A tryptophan, one of a back-to-back pair, sits at the edge of a largely greasy patch on an SRPBCC family protein from unclassified Actinomycetes. That patch is the site for a 94-residue helical minibinder.

Target sequence, possibly one domain of the protein: MAHIEVSIQLNATPEHVWSIVEPVENHVDWMADAVAIRFVKDQRRGVGTEFFCDTKVGPIKLVDKMEITEWIPQQVMGVRHVGVVTGTGKFTLTPHLGGTTFTWAEELNFPWWLGGKLGELVGAKLVMGMIWKRNLRELKKIVEANA

Starting binder: SENEAMFKLVFEMLDAMIKKYAKNKELKKVLKKLKKAVKEFKKTGDLTKVKEVFKELLKLFKKQGLDKKPDVMPLTITMTTFVDYFSDEIKENQ

Predicted starting complex, target first:
Amino acid sequence: MAHIEVSIQLNATPEHVWSIVEPVENHVDWMADAVAIRFVKDQRRGVGTEFFCDTKVGPIKLVDKMEITEWIPQQVMGVRHVGVVTGTGKFTLTPHLGGTTFTWAEELNFPWWLGGKLGELVGAKLVMGMIWKRNLRELKKIVEANA
Amino acid sequence: SENEAMFKLVFEMLDAMIKKYAKNKELKKVLKKLKKAVKEFKKTGDLTKVKEVFKELLKLFKKQGLDKKPDVMPLTITMTTFVDYFSDEIKENQ
Repeated sequence: MAHIEVSIQLNATPEHVWSIVEPVENHVDWMADAVAIRFVKDQRRGVGTEFFCDTKVGPIKLVDKMEITEWIPQQVMGVRHVGVVTGTGKFTLTPHLGGTTFTWAEELNFPWWLGGKLGELVGAKLVMGMIWKRNLRELKKIVEANA
Repeated sequence: SENEAMFKLVFEMLDAMIKKYAKNKELKKVLKKLKKAVKEFKKTGDLTKVKEVFKELLKLFKKQGLDKKPDVMPLTITMTTFVDYFSDEIKENQ
């Protein structure tokens, strides 16, 4: 199980940041590796929302199925990953320095074919960390353009 | 630094792949060419050669039926991430 965590300081209130990240279907706007969000049922928000994320990294495609397990407006959005990738994920919004520290943390269990023997822990943390840092920089542009 | 860690990871993965495919002359040649291109990018900051050679490597993986095998997926993901990350950094510094 790999623990991967990245964060970024946003010059916006938790309320404003939440208004940008709360629409799950819009995550494709700042997550470069997320191609599409497909909801399983009619529910779009809150605990029990189920969705697929079609993920692509270069020629590598993966479908990630998730269920929202935590939903505290302006504070927390948590998911459970089910399927090929399993584990938990969480966005946390913490008031800091007149803005928001946005933290993206995951506890993931990858299929062995996604990582090498010696690189599974360190390489996965580094590679996924860089992908997510790039995504957070894009989120910052969107959030701060409307603040 | 994270950039130095990423370079170290890429070189270690390329060396492992070169060793694993030592009997595959065509693949070994392109893998060595990619390693050289990454070294040159580290010195010069010019990512053009890395992109060209990585595209050549992906075509060769497909030609040899390797593109969907687990053996090549870690390098493919890592190099894609490497190229995307540093492409954004270059744009941000212009």

Nothing here is measured: the structures and the effects on binding all come from computer prediction.

At the start, the binder's helix 4 runs from the target's Trp112 and Trp113, past Val57 to Ile60, and on to Val127, Met130, Ile131 and Arg134. Helix 1 rests against the target's Leu126 and Met130. Each variant is compared with its parent, the best design so far.

## Positions 74 and 88

What happens to affinity when P74A+D88E enters the binder? Predicted affinity rises, and this variant becomes the parent.

The binder's Pro74 only grazes the target, whereas Ala74 rests on the target's Leu114. Alanine also suits a helix better, which may help helix 4. Glu88 gives up the salt bridge Asp88 made with the target's Arg134, and the binder's Thr81 loses Ile131. The contacts make Ala74 the likelier contributor, but neither edit is tested alone.

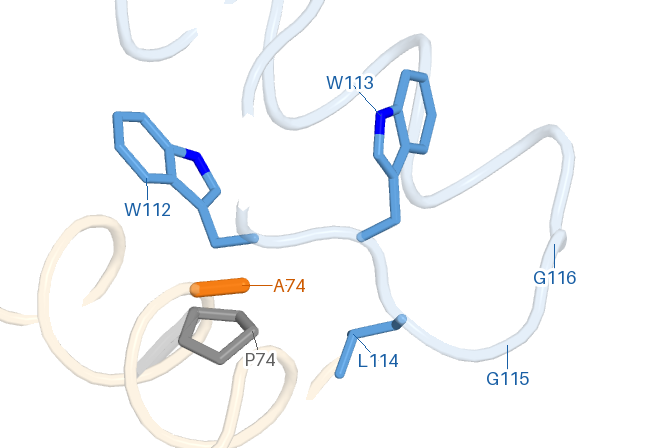
P74A beside target residues Trp112 to Gly116, with the old side chain gray, the new one orange and the target blue. The close-ups each come from a single predicted structure, whose polar contacts are dashed; some don't hold up in repeat predictions, and the text doesn't count them.

## Positions 76 and 80

Does T76Y+T80M strengthen the binder's hold? No, predicted binding is far weaker, and the parent stays.

On helix 4, Thr76 touches the target's Pro59 and Ile60, and Thr80 touches Val57. Both replacements are larger and may not fit against this stretch. The variant has no reliable pose, so crowding is only an inference.

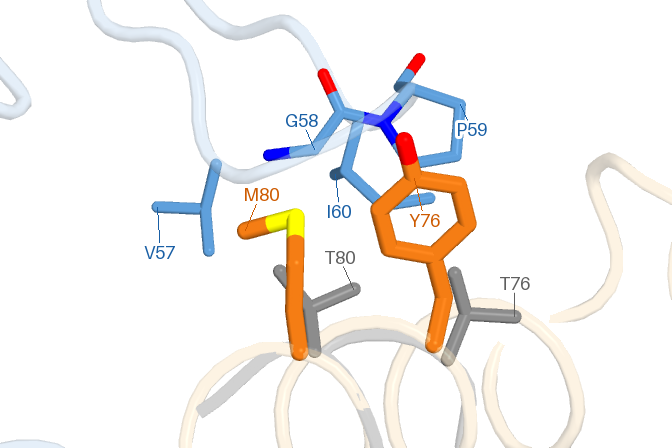
T76Y+T80M laid onto the parent's pose, with target residues Val57 to Ile60.

## Positions 16 and 84

Does the A16W+D84Y variant bind more or less avidly than the parent? Far less avidly, by prediction, so it is dropped.

Ala16 on helix 1 has no consistent target contact, while Asp84 on helix 4 forms a salt bridge with the target's Arg134. Tyrosine removes that charge pairing, and a bulky tryptophan could disturb the binder's own packing. Either might explain why no convincing complex emerges.

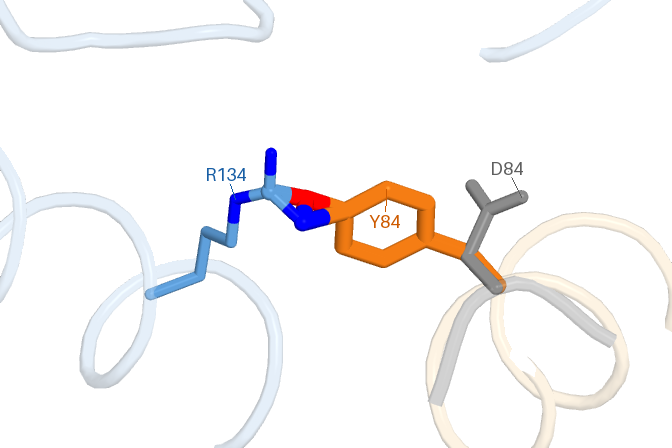
D84Y and the target's Arg134.

## Positions 58 and 73

Does L58I+M73A favour binding or disfavour it? Neither, the model suggests, and the parent is kept.

On helix 3, Ile58 touches the target's Pro59 just as leucine does. On helix 4, Met73 lies against the target's Ile60 and Trp112, but alanine hardly reaches Ile60, and the binder's Pro70 loses Trp112 too. These contacts with the tryptophan appear dispensable.

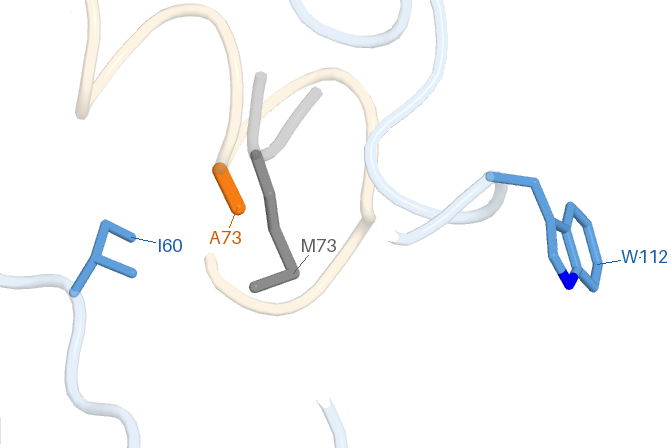
M73A with the target's Ile60 and Trp112.

## Positions 81 and 85

Would the binder do better or worse after T81F+Y85W? Predicted binding is worse, so both edits are left behind.

On helix 4, Phe81 adds the target's Val57 and Ile131 to threonine's contact with Val127. Trp85 keeps Met130 and gains Arg134, including a backbone hydrogen bond. But the pose shifts: the binder's Leu9 loses Leu126, and its Thr78 loses Val127. The bigger rings seem to win local contacts at the expense of the overall fit.

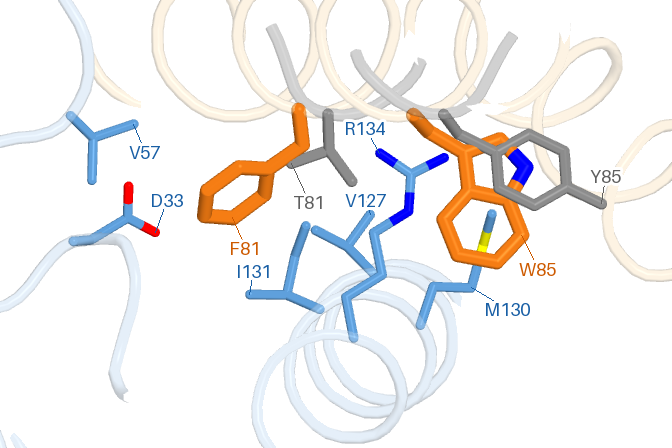
T81F+Y85W among the target's Val57, Val127, Met130, Ile131 and Arg134.

## Positions 13 and 77

How does affinity respond to M13F+I77E? Predicted affinity falls sharply, and the parent stands.

Ile77 on helix 4 nestles among the target's Val57, Ile60 and Trp112. Glutamate would put a charge in these greasy surroundings, a plausible reason why the model finds no dependable pose. Met13 on helix 1 has no regular target contact in the parent, though its edit could also contribute.

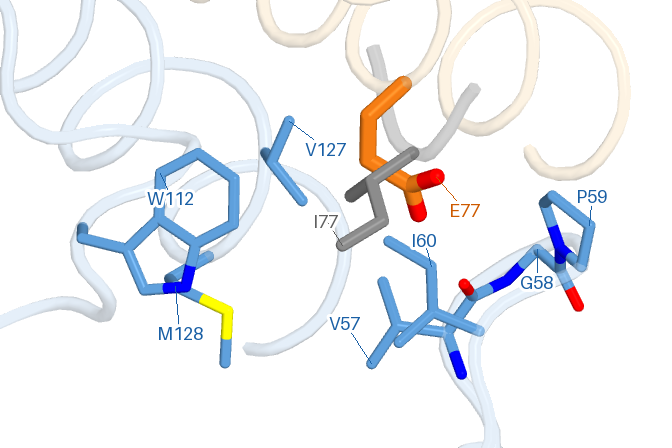
I77E with the target's Val57, Ile60, Trp112 and neighbouring residues.

## Positions 74 and 76

Does A74V+T76D tighten the binder's grip? No, modelled binding gets much weaker, and the variant is set aside.

The binder's Ala74 touches the target's Leu114, and branched valine is less comfortable in a helix. Aspartate at 76 would set a charge against the target's nonpolar Pro59 and Ile60. With no trustworthy pose, the two effects cannot be separated.

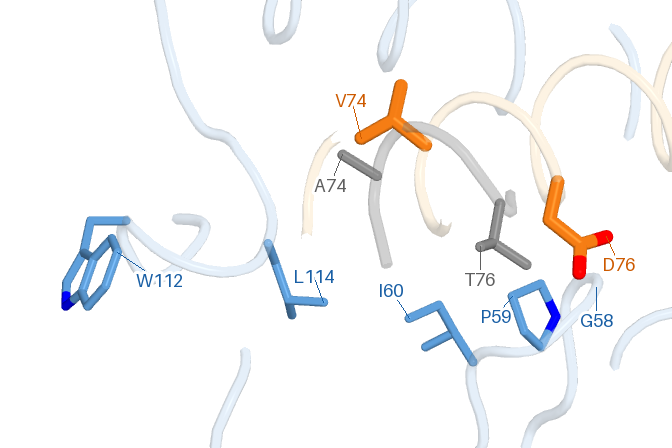
A74V+T76D near the target's Pro59, Ile60, Trp112 and Leu114.

## Positions 6 and 85

Is the M6G+Y85F variant a more or less avid binder? Less avid, the prediction says, so the parent remains.

The binder's Met6 covers the target's Leu126 and Met130, while glycine barely reaches Met130 and may loosen helix 1. Phe85 keeps tyrosine's contact with Met130. The binder's Glu2, Met73 and Thr81 gain contacts, apparently too little to compensate. Losing the methionine is the likelier cause, though it is not isolated.

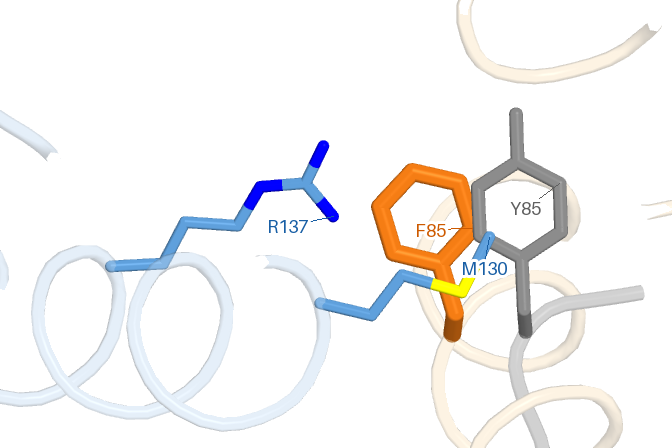
Y85F with the target's Met130 and Arg137.

## Position 85

Does Y85H work for binding or against it? It favours predicted binding, and His85 is carried forward.

Histidine touches the target's Met130 as tyrosine does, and the binder's Thr81 regains Ile131. The credit belongs to this single edit. Perhaps the smaller ring lets helix 4 settle more snugly.

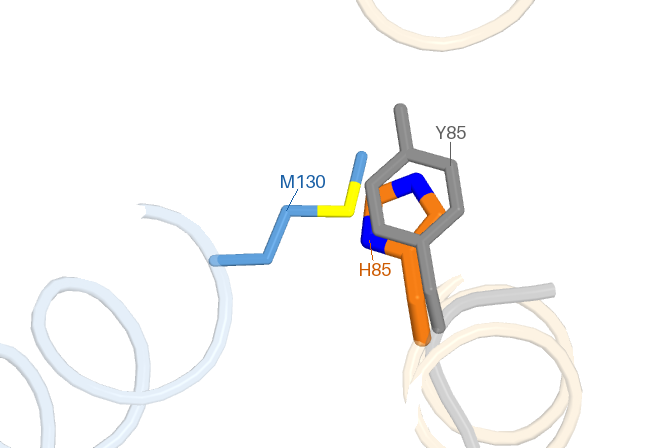
Y85H against the target's Met130.

## Positions 5 and 9

Would binding be better or worse with A5V+L9F? Worse, according to the model, and neither edit is kept.

Both helix 1 positions touch the target's Leu126 before and after, so the added bulk finds no new partner. Meanwhile, the binder's Pro70 gains Trp113 and its Ile77 loses Trp112. These small changes do not clearly explain the decline.

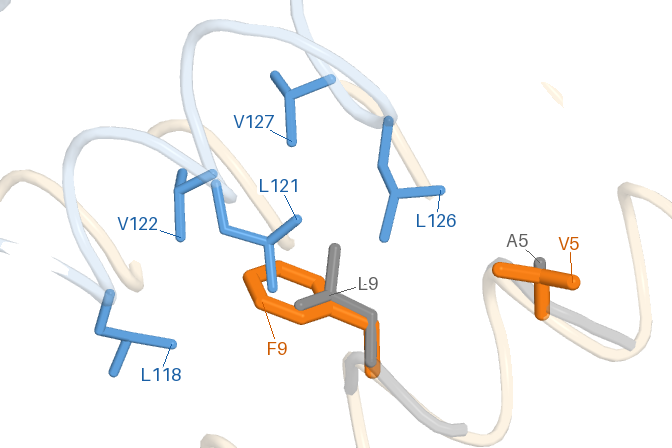
A5V+L9F near the target's Leu126 and surrounding nonpolar residues.

## Position 76

What does T76S do to affinity? Predicted affinity holds steady, and the parent keeps its threonine.

Serine still touches the target's Pro59 and Ile60, so threonine's methyl group seems unnecessary. Alongside the tyrosine and aspartate variants, this suggests that a small, uncharged residue suits the binder here.

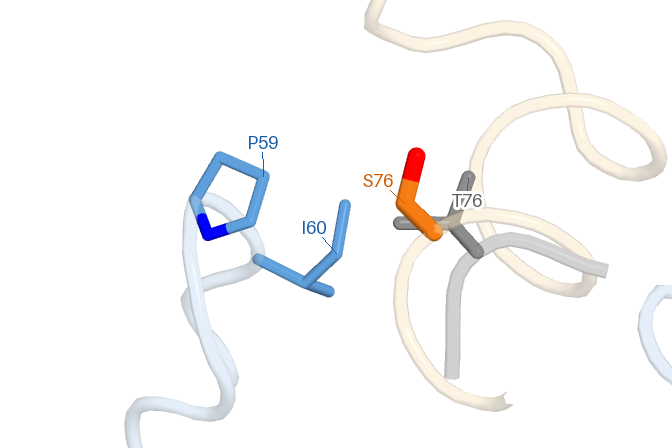
T76S beside the target's Pro59 and Ile60.

## Positions 12 and 77

Does E12I+I77Y strengthen binding? No, computed binding gets weaker, and the variant is discarded.

The binder's position 12 makes no lasting target contact with either side chain. Tyr77 keeps the target's Val57 and Ile60, trades Trp112 for Trp113, and adds Val127, Met128 and Ile131. The extra contacts do not account for the result. Burying tyrosine's hydroxyl may be costly, or isoleucine may suit helix 1 poorly.

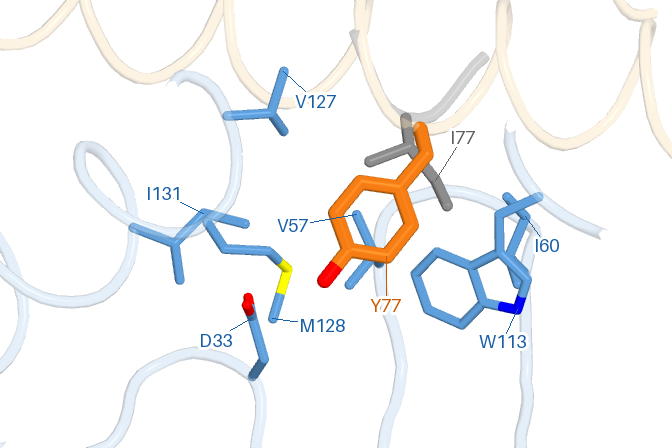
I77Y among the target's Val57, Ile60, Trp113, Val127, Met128 and Ile131.

## Positions 69 and 74

Does the K69R+A74D variant bind more or less avidly? It is predicted to bind more avidly and becomes the new parent.

Position 69, in a binder loop, has no stable target contact as lysine or arginine. Ala74 only brushes the target's Trp112 in the outgoing parent, whereas Asp74 lies against Leu118. The binder's Glu2 also gains Leu126. Aspartate is an unexpected partner for leucine and forms no salt bridge with the target, so the reason for the gain is unclear, as is each edit's share.

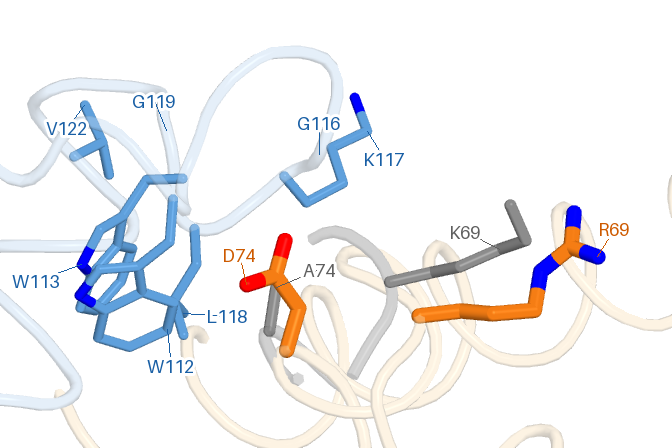
K69R+A74D, with target residues including Trp112, Lys117 and Leu118.

## Position 77

Does I77V favour or disfavour binding? Neither, by prediction, so isoleucine stays.

The binder's Ile77 now touches the target's Val57, Ile60 and Leu118. Valine keeps only Ile60, while the binder's Glu2 picks up Met130. Given the glutamate and tyrosine variants, being compact and nonpolar may matter more here than reaching many neighbours.

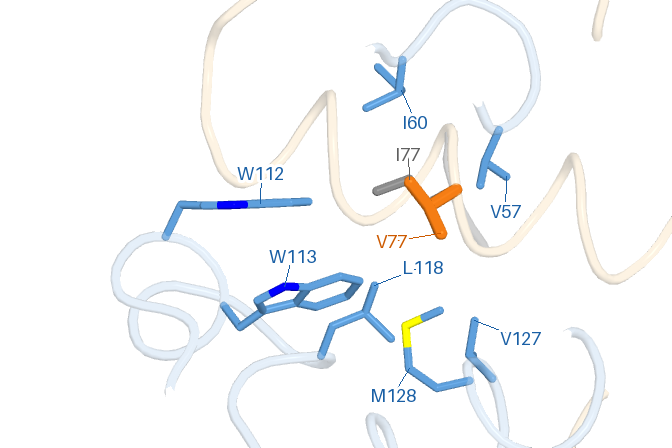
I77V with the target's Val57, Ile60, Leu118 and nearby residues.

## Positions 84 and 85

Would the binder fare better or worse after D84E+H85Y? Predicted binding is far worse, and the parent is retained.

Asp84 lies against the target's Arg134 and forms a salt bridge with it. Glutamate has the same charge but holds no steady contact. Tyr85 still touches Met130, though it undoes an earlier gain. Elsewhere, the binder's Glu2 loses Leu126, its Thr81 loses Met130, and its Glu92 replaces Glu88 as the partner of Arg137, while its Pro70 gains Trp112. Both edits probably contribute.

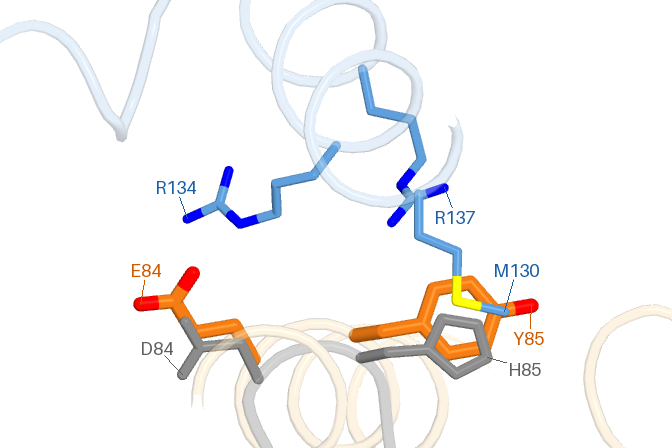
D84E+H85Y with the target's Met130, Arg134 and Arg137.

## The resulting design

The best design overall carries K69R+P74D+Y85H+D88E. It is predicted to bind far better than the starting binder, with a confidently modelled interface.

Its sequence: SENEAMFKLVFEMLDAMIKKYAKNKELKKVLKKLKKAVKEFKKTGDLTKVKEVFKELLKLFKKQGLDKRPDVMDLTITMTTFVDHFSEEIKENQ

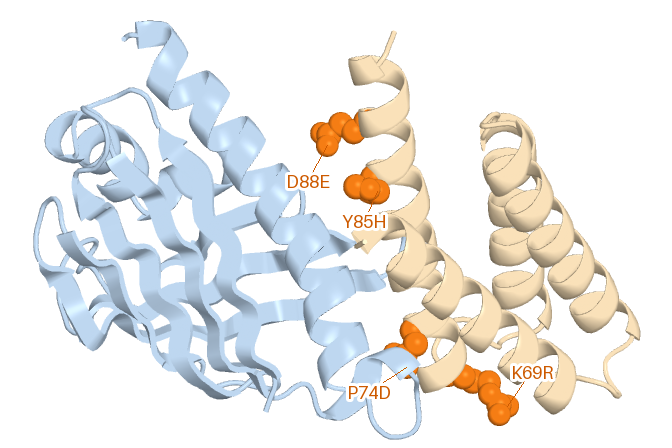
The final complex, with the target pale blue, the binder pale orange and side chains that differ from the start as orange spheres.

## What this target wants

The predictions favour modestly sized side chains along the binder's helix 4: threonine or serine at 76 against the target's Pro59 and Ile60, and isoleucine or valine at 77 beside Ile60. Thr80 meets the target's Val57, and Thr81 meets Val127, Met130 and Ile131. At 85, histidine is preferred to tyrosine against Met130. On helix 1, the favoured design keeps Ala5, Met6 and Leu9 around the target's Leu126.

Acidic binder residues meet the target's positive charges: Glu2 with Lys133, Glu12 with Lys117, Glu88 with Arg137 and Asp84 with Arg134. Both variants that replace Asp84 fare far worse in the predictions. Asp74, introduced together with Arg69, sits against the target's Leu118, while the long side chain at 73 appears optional.

The predictions discourage charge at 76 or 77, glycine at 6, and large aromatics at 9, 76, 77 or 81, although these warnings all come from paired edits. On this surface, a close fit seems to count for more than added bulk.